# Fitting a nanobody to a blue copper protein

A phenylalanine sits between an aspartate and a tyrosine in one loop of our target, a blue (type 1) copper domain-containing protein from Flavobacteriaceae. The binder is a nanobody. Every structure and binding outcome here is a computer prediction, not a measurement.

Target sequence: MISLKTKRLLQFVFVLGIGIPAIAQGTPKKYKVEIRKMKFIPANISVKKGDTIVWINKDFYPHDVTDEKNRAWSSKQFGQNETWSKVITKDEDYFCDLHKTMKGTIRVNK

Starting nanobody: QVQLQESGGGLVQAGGSLRLSCAASGNISVSDDMGWYRQAPGKEREFVAAILSDGSTYYADSVKGRFTISRDNAKNTVYLQMNSLKPEDTAVYYCASQSLPYWGQGTQVTVSS

Co-folded model of the target and the binder:
């Protein structure tokens, strides 16, 4: 059985020198942002390019995470204890489109 | 044993009004965040209204201006006043508390055209 990512790459294992994955760059990290009491916690977070942010809604009413600049991306509404995640490739400003005063920022470390 | 008990549902004509009640018992205080959800046949449960511990209120767009959530701390009870009812408001209405994963049994609201 081939794992999601690694086994697709390792289908080249028959190739000589498969022991040279130049992919030894650091493992992407996951960060948690809680949504609680109508706030993103933390509201402002710095990550490295390729890291993942996982939002978890701890309020019993729904929230979303939506691109503030032009709504180029959005979660759907998600309810209590549900999560949504995004791989971060650039700086983002976001908000909850259900509760427009709830705002957060993501900054990519250099 | 903690419990939320909904009541006040019924059959009403379009344009009518109903008031739902949610009595909390046990360790649940209605002074925390409280709210209402509803579920129509064949649909997922949807958010209707919330009242937060600081008294702030929030409503689904489909009910804004028609529904009002309130509470009475002395009776440990939350209310949903539903005015200008429409057939699409037909659903089982559930009370919710921030501190519980439990739903009440719900109360049926049926709005006839």
């Amino acid at each position: 059985m081939i794992s999601l990512k690694t086994k697709r790459l390792l289908q080249f294992v028959f190739v000589l020198g498969i022991g040279i994955p130049a992919i030894a760059q650091g493992t992407p990290k996951k960060y948690k942002v809680e949504i609680r009491k109508m706030k993103f916690i933390p509201a402002n977070i710095s990550v490295k390019k390729g890291d993942t942010i996982v939002w978890i809604n701890k309020d019993f009413y729904p929230h979303d995470v939506t691109d503030e600049k032009n709504r180029a991306w959005s979660s759907k509404q998600f309810g209590q204890n549900e999560t949504w995640s995004k791989v971060i490739t650039k700086d983002e400003d976001y908000f909850c489109d259900l509760h427009k005063t709830m705002k957060g920022t993501i900054r990519v470390n250099k | 044993q903690v419990q939320l008990q909904e009541s006040g549902g019924g059959l009403v004509q379009a344009g009518g009004s109903l008031r739902l009640s949610c009595a909390a018992s046990g360790n649940i205080s209605v002074s925390d965040d409280m709210g209402w959800y509803r579920q129509a046949p064949g649909k997922e449960r949807e958010f209707v209204a919330a009242i937060l511990s600081d008294g702030s209120t929030y409503y689904a767009d489909s009910v804004k201006g028609r529904f009002t959530i309130s509470r009475d701390n002395a009776k440990n009870t939350v209310y949903l006043q539903m005015n200008s009812l429409k057939p699409e408001d037909t659903a089982v209405y559930y009370c919710a508390s921030q501190s519980l994963p439990y739903w009440g049994q719900g109360t049926q609201v049926t709005v006839s055209s």

Numbering runs sequentially along each chain, without an antibody scheme. Edited residues belong to the binder, and the residues they touch belong to the target. Each mutant is made from the best design so far, the parent sequence.

## Mutant 1

Problem: The starting nanobody has no reliable pose, so its contacts are unknown. Do L52Y and S53D in CDR2, with S99E in CDR3, improve predicted affinity?

Solution: Yes, predicted affinity improves, and this becomes the parent sequence. Tyr52 packs against the target's Lys37 and Asp59, hydrogen bonding to the latter. Asp53 forms salt bridges with Arg36 and Lys37, while Glu99 finds no steady partner. The CDR2 pair plausibly helps by complementing this charged patch.

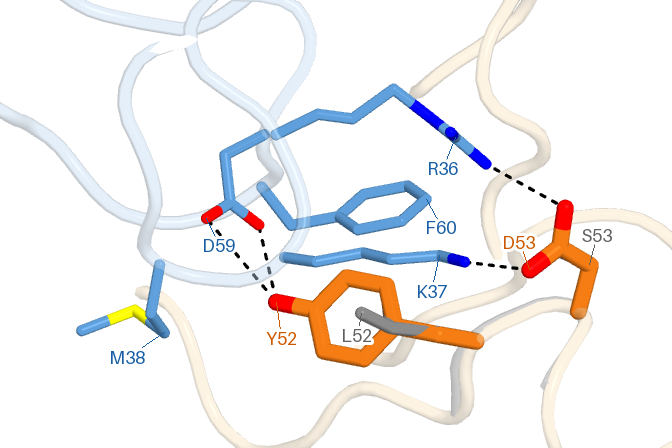
L52Y and S53D near Arg36, Lys37 and Asp59, with the old binder overlaid on the new pose, old side chains gray, new ones orange and target residues blue. The close-ups each come from a single predicted structure, whose polar contacts are dashed; the text follows the consensus of the predictions, so the two can differ.

## Mutant 2

Problem: In CDR1, Asp33 pairs with Arg36 and packs against Phe60, which Met34 grazes. Is modelled binding tighter, looser or the same with D33Y and M34V?

Solution: Much looser, with no dependable pose. Tyrosine cannot replace the salt bridge, a likely cost, though Val34 may contribute.

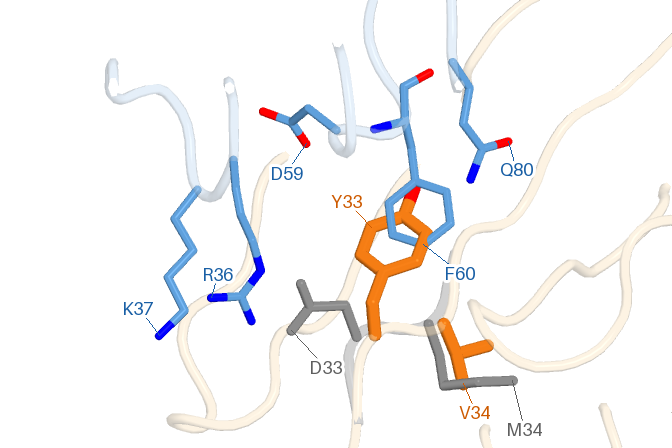
D33Y and M34V overlaid on the parent's pose near Arg36 and Phe60.

## Mutant 3

Problem: Ala50 in CDR2 rests on Phe60. Gln98 in CDR3 brushes the target's Arg36, Lys58, Phe60, Gln80 and Asn81. Do A50L and Q98K damage predicted binding?

Solution: They don't; it improves greatly, and both are kept. Leu50 reaches Tyr61 as well as Phe60. Lys98 packs against the target's Lys58 and makes backbone hydrogen bonds to Gln80 and Asn81, despite lying near the like-charged Arg36.

Elsewhere, the binder's Tyr52 gains packing on Arg36 and a hydrogen bond to Tyr61, Glu99 pairs with the target's Lys58, and Asp53 loses its bridge to Lys37. Fuller coverage of the aromatic pair and the new hydrogen bonds could both explain the gain.

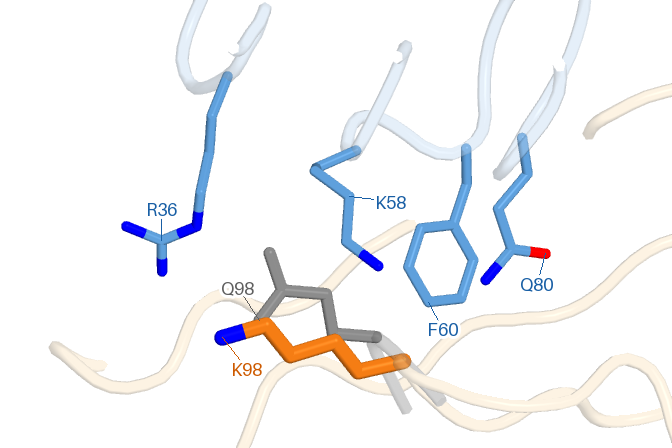
Q98K beside the target's Arg36, Lys58, Phe60 and Gln80.

## Mutant 4

Problem: Asp33 bridges to Arg36, Gly35 in CDR1 skims Phe60, and Tyr52 hydrogen bonds to Asp59 and Tyr61. Which should bind more tightly, the parent sequence or the mutant with D33E, G35A and Y52V?

Solution: The parent sequence is predicted to, by far; the mutant has no settled pose. Valine lacks tyrosine's reach and hydroxyl, and the other edits may crowd Phe60.

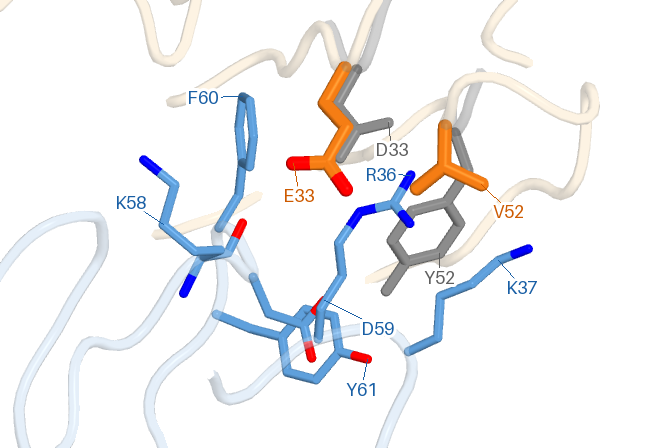
D33E and Y52V overlaid on the parent's pose near Arg36, Asp59 and Tyr61.

## Mutant 5

Problem: Leu50 covers Phe60 and Tyr61, Tyr52 lies against Arg36 and Lys37, and Glu99 pairs with the target's Lys58. What is the predicted effect of reverting them with L50A, Y52L and E99S?

Solution: Decline, and a steep one. The pose becomes uncertain, suggesting that the binder's Asp53 and Lys98 cannot hold it without these residues.

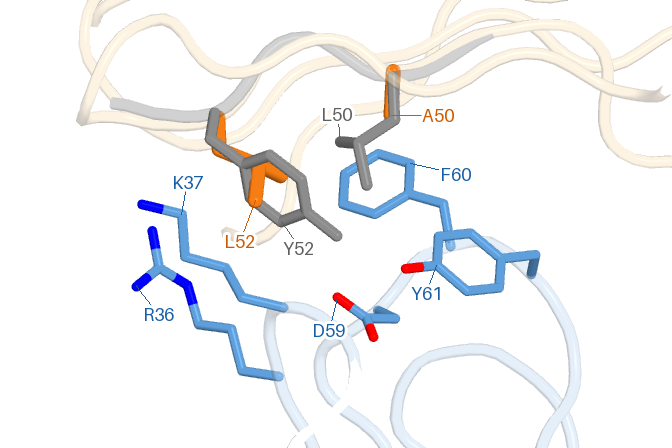
Y52L and L50A overlaid on the parent's pose near Asp59, Phe60 and Tyr61.

## Mutant 6

Problem: Met34 grazes Phe60. In CDR2, Asp54 pairs with Lys37, and Tyr58 packs against Met38 and Tyr61. Do M34V, D54R and Y58E raise predicted affinity?

Solution: No, it drops sharply, and no clear pose emerges. Arg54 probably repels the target's lysine, while Glu58 offers a charge where a ring met nonpolar surface.

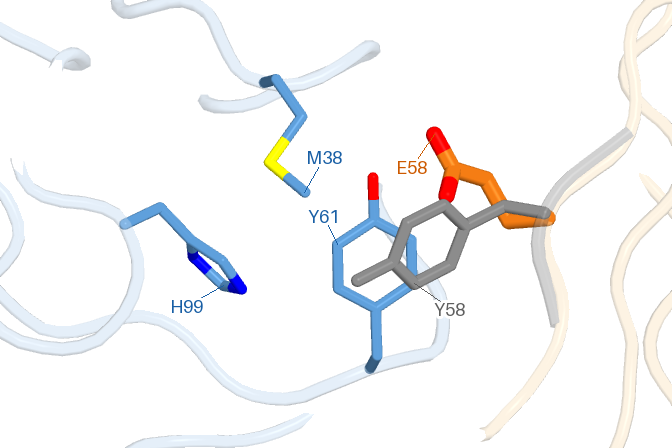
Y58E overlaid on the parent's pose near Met38, Tyr61 and His99.

## Mutant 7

Problem: Asp33 and CDR3's Ala96 both touch Phe60, while Tyr58 leans on Met38 and Tyr61. What is the verdict on D33E, Y58F and A96T: tighter, looser or the same?

Solution: Far looser in the prediction, without a trustworthy pose. These edits are modest, but two add bulk beside Phe60, where room may be scarce.

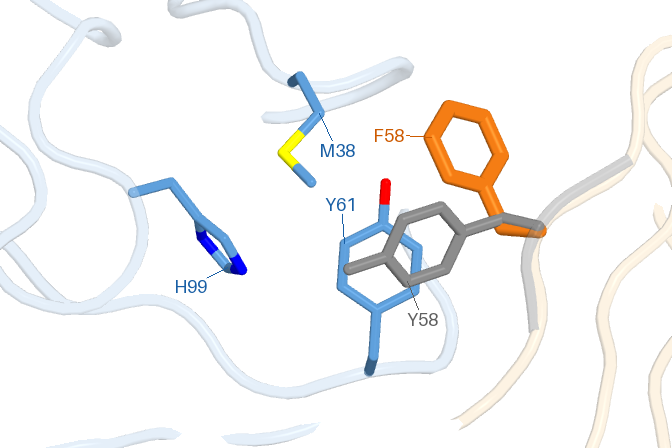
Y58F overlaid on the parent's pose beside Met38, Tyr61 and His99.

## Mutant 8

Problem: Leu50 packs against Phe60 and Tyr61, and Tyr52 against Arg36 and Lys37. Do L50W and Y52K harm modelled binding?

Solution: They do; it suffers badly, leaving no firm pose. Tryptophan may be too large, and lysine brings a positive charge toward two others.

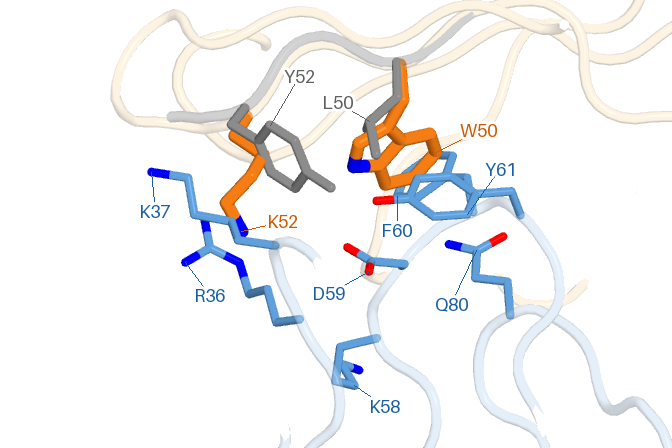
L50W and Y52K overlaid on the parent's pose near Arg36, Lys37, Phe60 and Tyr61.

## Mutant 9

Problem: Asp53 pairs with Arg36, Asp54 pairs with Lys37, and Tyr58 contacts Met38 and Tyr61. Does the parent sequence or the mutant with D53N, D54N and Y58F have the stronger predicted binding?

Solution: The parent sequence, by a wide margin. The mutant cannot be placed reliably. Asparagine keeps aspartate's shape without its charge, so the salt bridges probably matter, although Y58F clouds that reading.

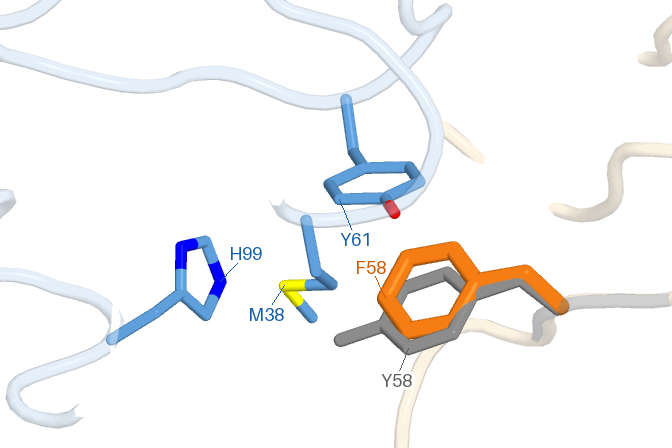
Y58F overlaid on the parent's pose, with Met38, Tyr61 and His99 drawn.

## Mutant 10

Problem: Tyr52 hydrogen bonds to Asp59 and Tyr61, while Leu100 in CDR3 just reaches Asn81. Which word describes the computed effect of Y52F and L100W?

Solution: Deterioration. The fall is large and the pose unresolved. Phenylalanine keeps the ring but lacks the hydrogen-bonding hydroxyl; the bulky Trp100 could also interfere.

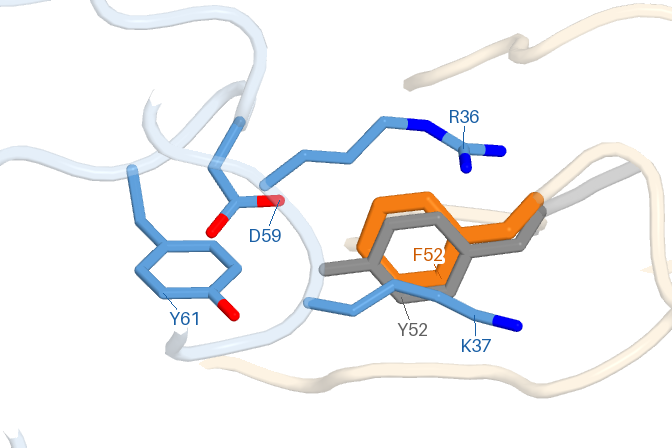
Y52F overlaid on the parent's pose near Asp59 and Tyr61.

## Mutant 11

Problem: Tyr52 packs against Arg36 and Lys37. Lys98 sits near Arg36 and makes backbone hydrogen bonds to Gln80 and Asn81. Do Y52L and K98E improve expected affinity?

Solution: No, it is predicted to fall steeply, with no convincing pose. Glutamate might seem a better neighbor for Arg36, but losing Tyr52 could mask any benefit.

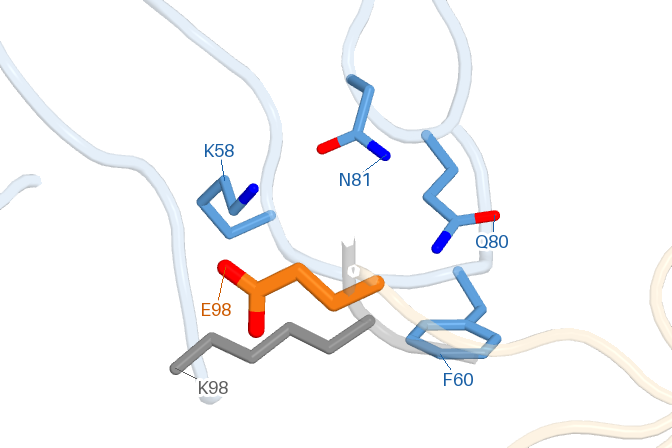
K98E overlaid on the parent's pose near the target's Lys58, Gln80 and Asn81.

## Mutant 12

Problem: Tyr58 rests on Met38 and Tyr61, and Ala96 on Phe60. Do Y58F and A96M make predicted binding tighter, looser or no different?

Solution: Much looser, and the pose is in doubt. Methionine, like threonine earlier, may overfill position 96, but both mutants also lack the hydroxyl of the binder's Tyr58.

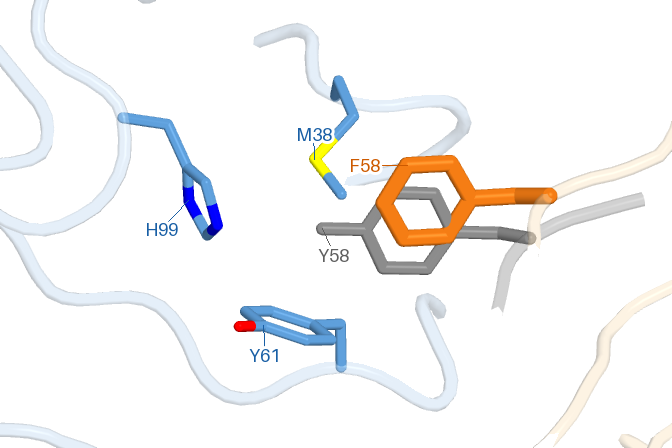
Y58F beside Met38, Tyr61 and His99.

## Mutant 13

Problem: Asp33 pairs with Arg36 and touches Phe60, while Leu50 spans Phe60 and Tyr61. Are D33T and L50I damaging in the model?

Solution: They are; predicted binding suffers severely, and no stable placement appears. Threonine gives up the charge, and isoleucine's branch near the backbone may fit the rings poorly.

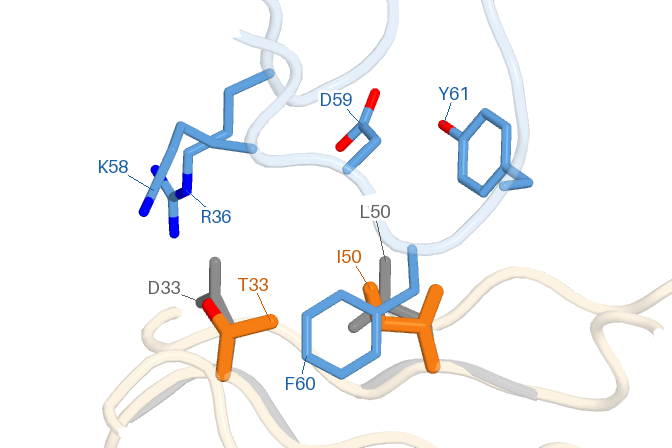
L50I and D33T overlaid on the parent's pose near Arg36, Phe60 and Tyr61.

## Mutant 14

Problem: In CDR3, Ser97 makes a backbone hydrogen bond to Gln80, and Leu100 brushes Asn81. Which is predicted to bind more tightly, the parent sequence or the mutant with S97N and L100G?

Solution: The mutant, which becomes the parent sequence. Asn97 retains the backbone bond, and Gly100 lightly touches Gln80 and Asn81. The binder's Lys98 is no longer close to Arg36, while Glu99 loses its bridge to the target's Lys58. Glycine may let the loop relax and ease repulsion, but the contacts do not clearly explain the gain.

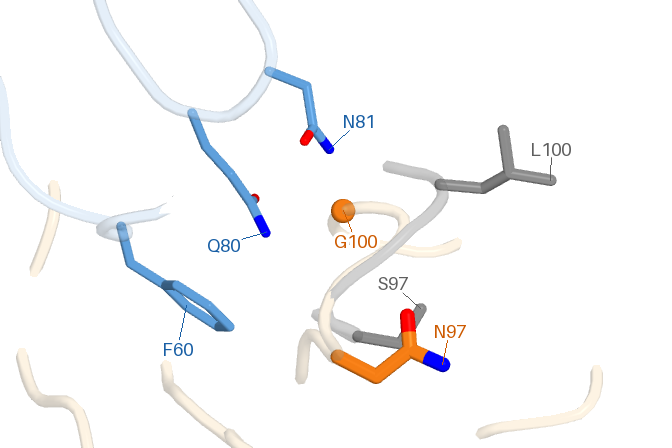
S97N and L100G near Phe60, Gln80 and Asn81.

## Mutant 15

Problem: Tyr52 packs against Arg36, Lys37 and Asp59, and Pro101 in CDR3 grazes Gln80. What do Y52N and P101W do to predicted binding?

Solution: Weaken it, drastically. No credible pose remains. Asparagine can hydrogen bond but lacks the ring's length and surface, and replacing proline may reshape CDR3.

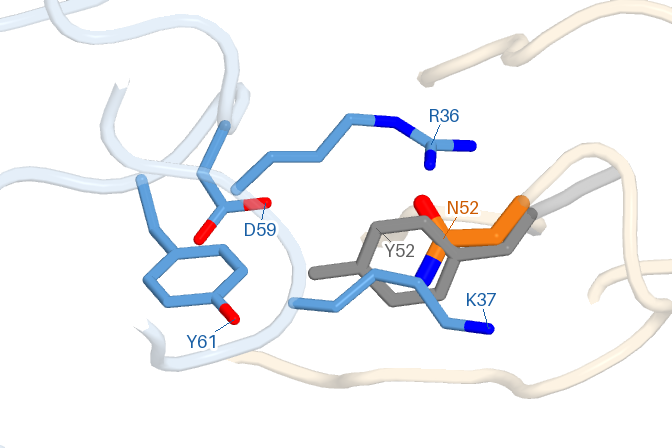
Y52N overlaid on the parent's pose near Arg36, Lys37 and Asp59.

## Mutant 16

Problem: Tyr52 hydrogen bonds to Asp59 and Tyr61, and Asp53 bridges to Arg36. Does modelled affinity rise with Y52L and D53V?

Solution: No, it drops heavily, and the pose is unclear. Two nonpolar side chains presumably leave this charged patch short of partners.

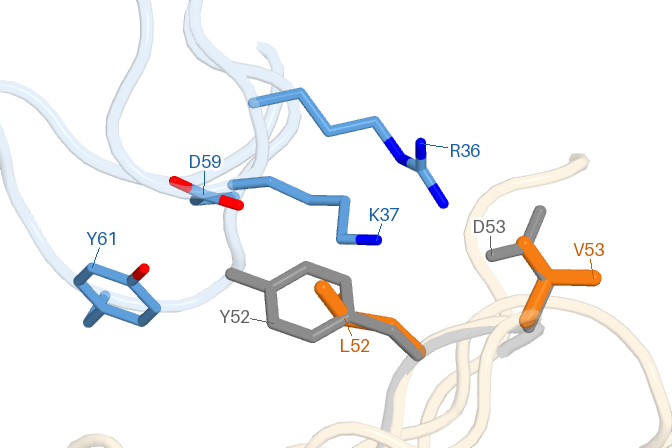
Y52L and D53V overlaid on the parent's pose near Arg36, Asp59 and Tyr61.

## Mutant 17

Problem: Gly35 skims Phe60, and Tyr52 hydrogen bonds to the residues flanking it. Are G35L and Y52F predicted to tighten, loosen or preserve binding?

Solution: They loosen it greatly, leaving no dependable pose. Leucine may collide with Phe60, and this second setback with Phe52 hints that the hydroxyl matters.

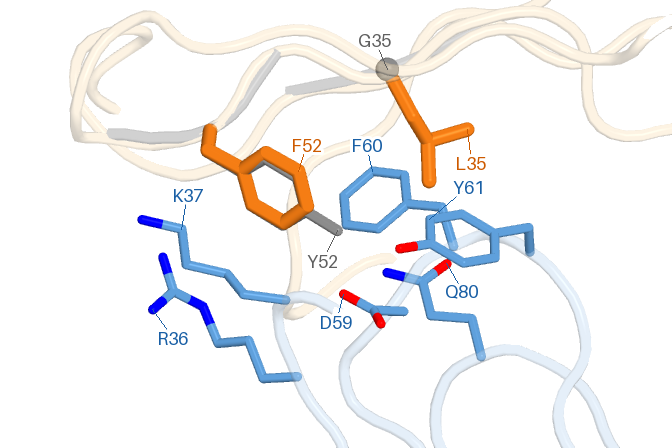
Y52F and G35L overlaid on the parent's pose near Asp59, Phe60 and Tyr61.

## Mutant 18

Problem: Leu50 covers Phe60 and Tyr61, and Asp54 pairs with Lys37. Tyr58 packs against Met38 and Tyr61 and now hydrogen bonds to His99. Do L50Y, D54F and Y58W hurt predicted binding?

Solution: They do, badly, and the placement is uncertain. Three larger rings may crowd the interface while sacrificing a salt bridge and a hydroxyl.

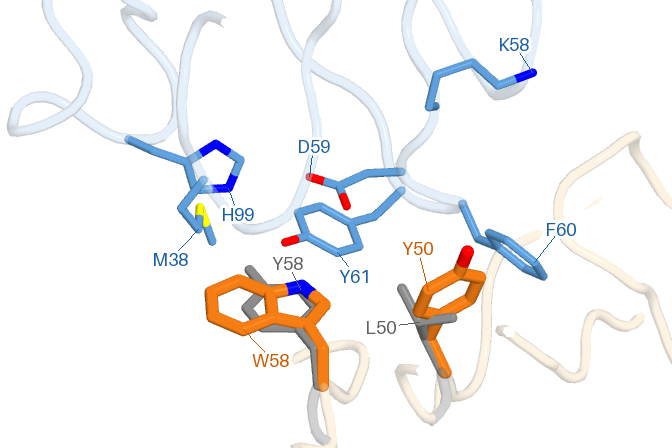
Y58W and L50Y overlaid on the parent's pose near Met38, Phe60, Tyr61 and His99.

## Mutant 19

Problem: Tyr52 contacts Arg36, Lys37, Asp59 and Tyr61, while Pro101 brushes Gln80. Does the model favor the parent sequence or the mutant with Y52I and P101V?

Solution: The parent sequence is predicted to bind far more tightly; the mutant lacks a reliable pose. Isoleucine, like the other replacements for Tyr52, cannot offer both ring and hydroxyl, though Val101 may share the blame.

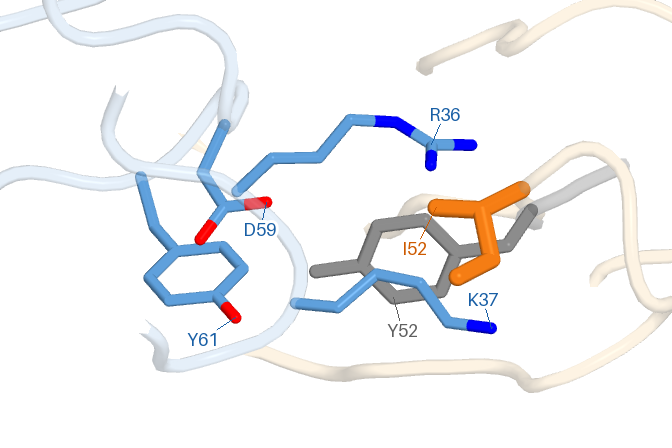
Y52I overlaid on the parent's pose near Arg36, Lys37, Asp59 and Tyr61.

## What this target wants

The best design is mutant 14, carrying A50L, L52Y, S53D, S97N, Q98K, S99E and L100G. It has a confidently modelled interface and far better predicted binding than the start.

Final nanobody: QVQLQESGGGLVQAGGSLRLSCAASGNISVSDDMGWYRQAPGKEREFVALIYDDGSTYYADSVKGRFTISRDNAKNTVYLQMNSLKPEDTAVYYCANKEGPYWGQGTQVTVSS

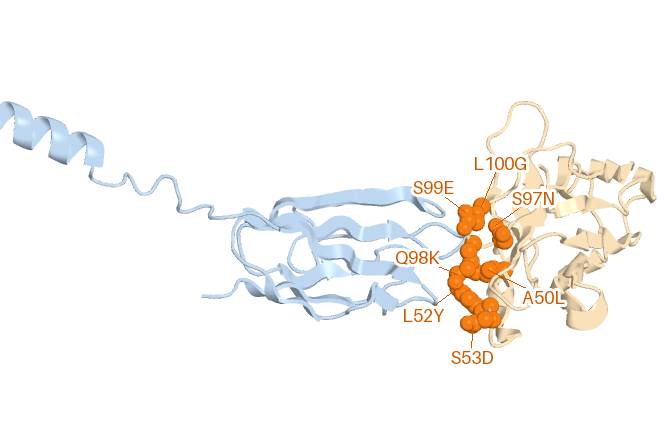
The final complex, with the target pale blue, the binder pale orange and side chains that differ from the start as orange spheres.

The predictions favor snug packing around the target's Phe60 and Tyr61. The binder's Leu50 and framework Phe47 cover both rings, while its small Ala96 and framework Tyr37 pack against Phe60. That tyrosine also hydrogen bonds to Gln80 and the Phe60 backbone.

They also favor aspartates facing the positive patch, with the binder's Asp33 and Asp53 meeting Arg36, and Asp54 meeting Lys37. Tyrosines suit binder positions 52 and 58, where they combine packing with hydrogen bonds, the first to Asp59 and Tyr61, the second to His99. In CDR3, Asn97 and Lys98 make backbone bonds to Gln80, with Lys98 also reaching Asn81, so loop shape may matter more than side chain there.

Every mutant combines edits, so no single residue's contribution is proven. Still, the predictions argue against replacing either CDR2 tyrosine, neutralizing or reversing the aspartates, and adding bulk around Phe60 at binder positions 33, 35 and 96, or beyond leucine at 50.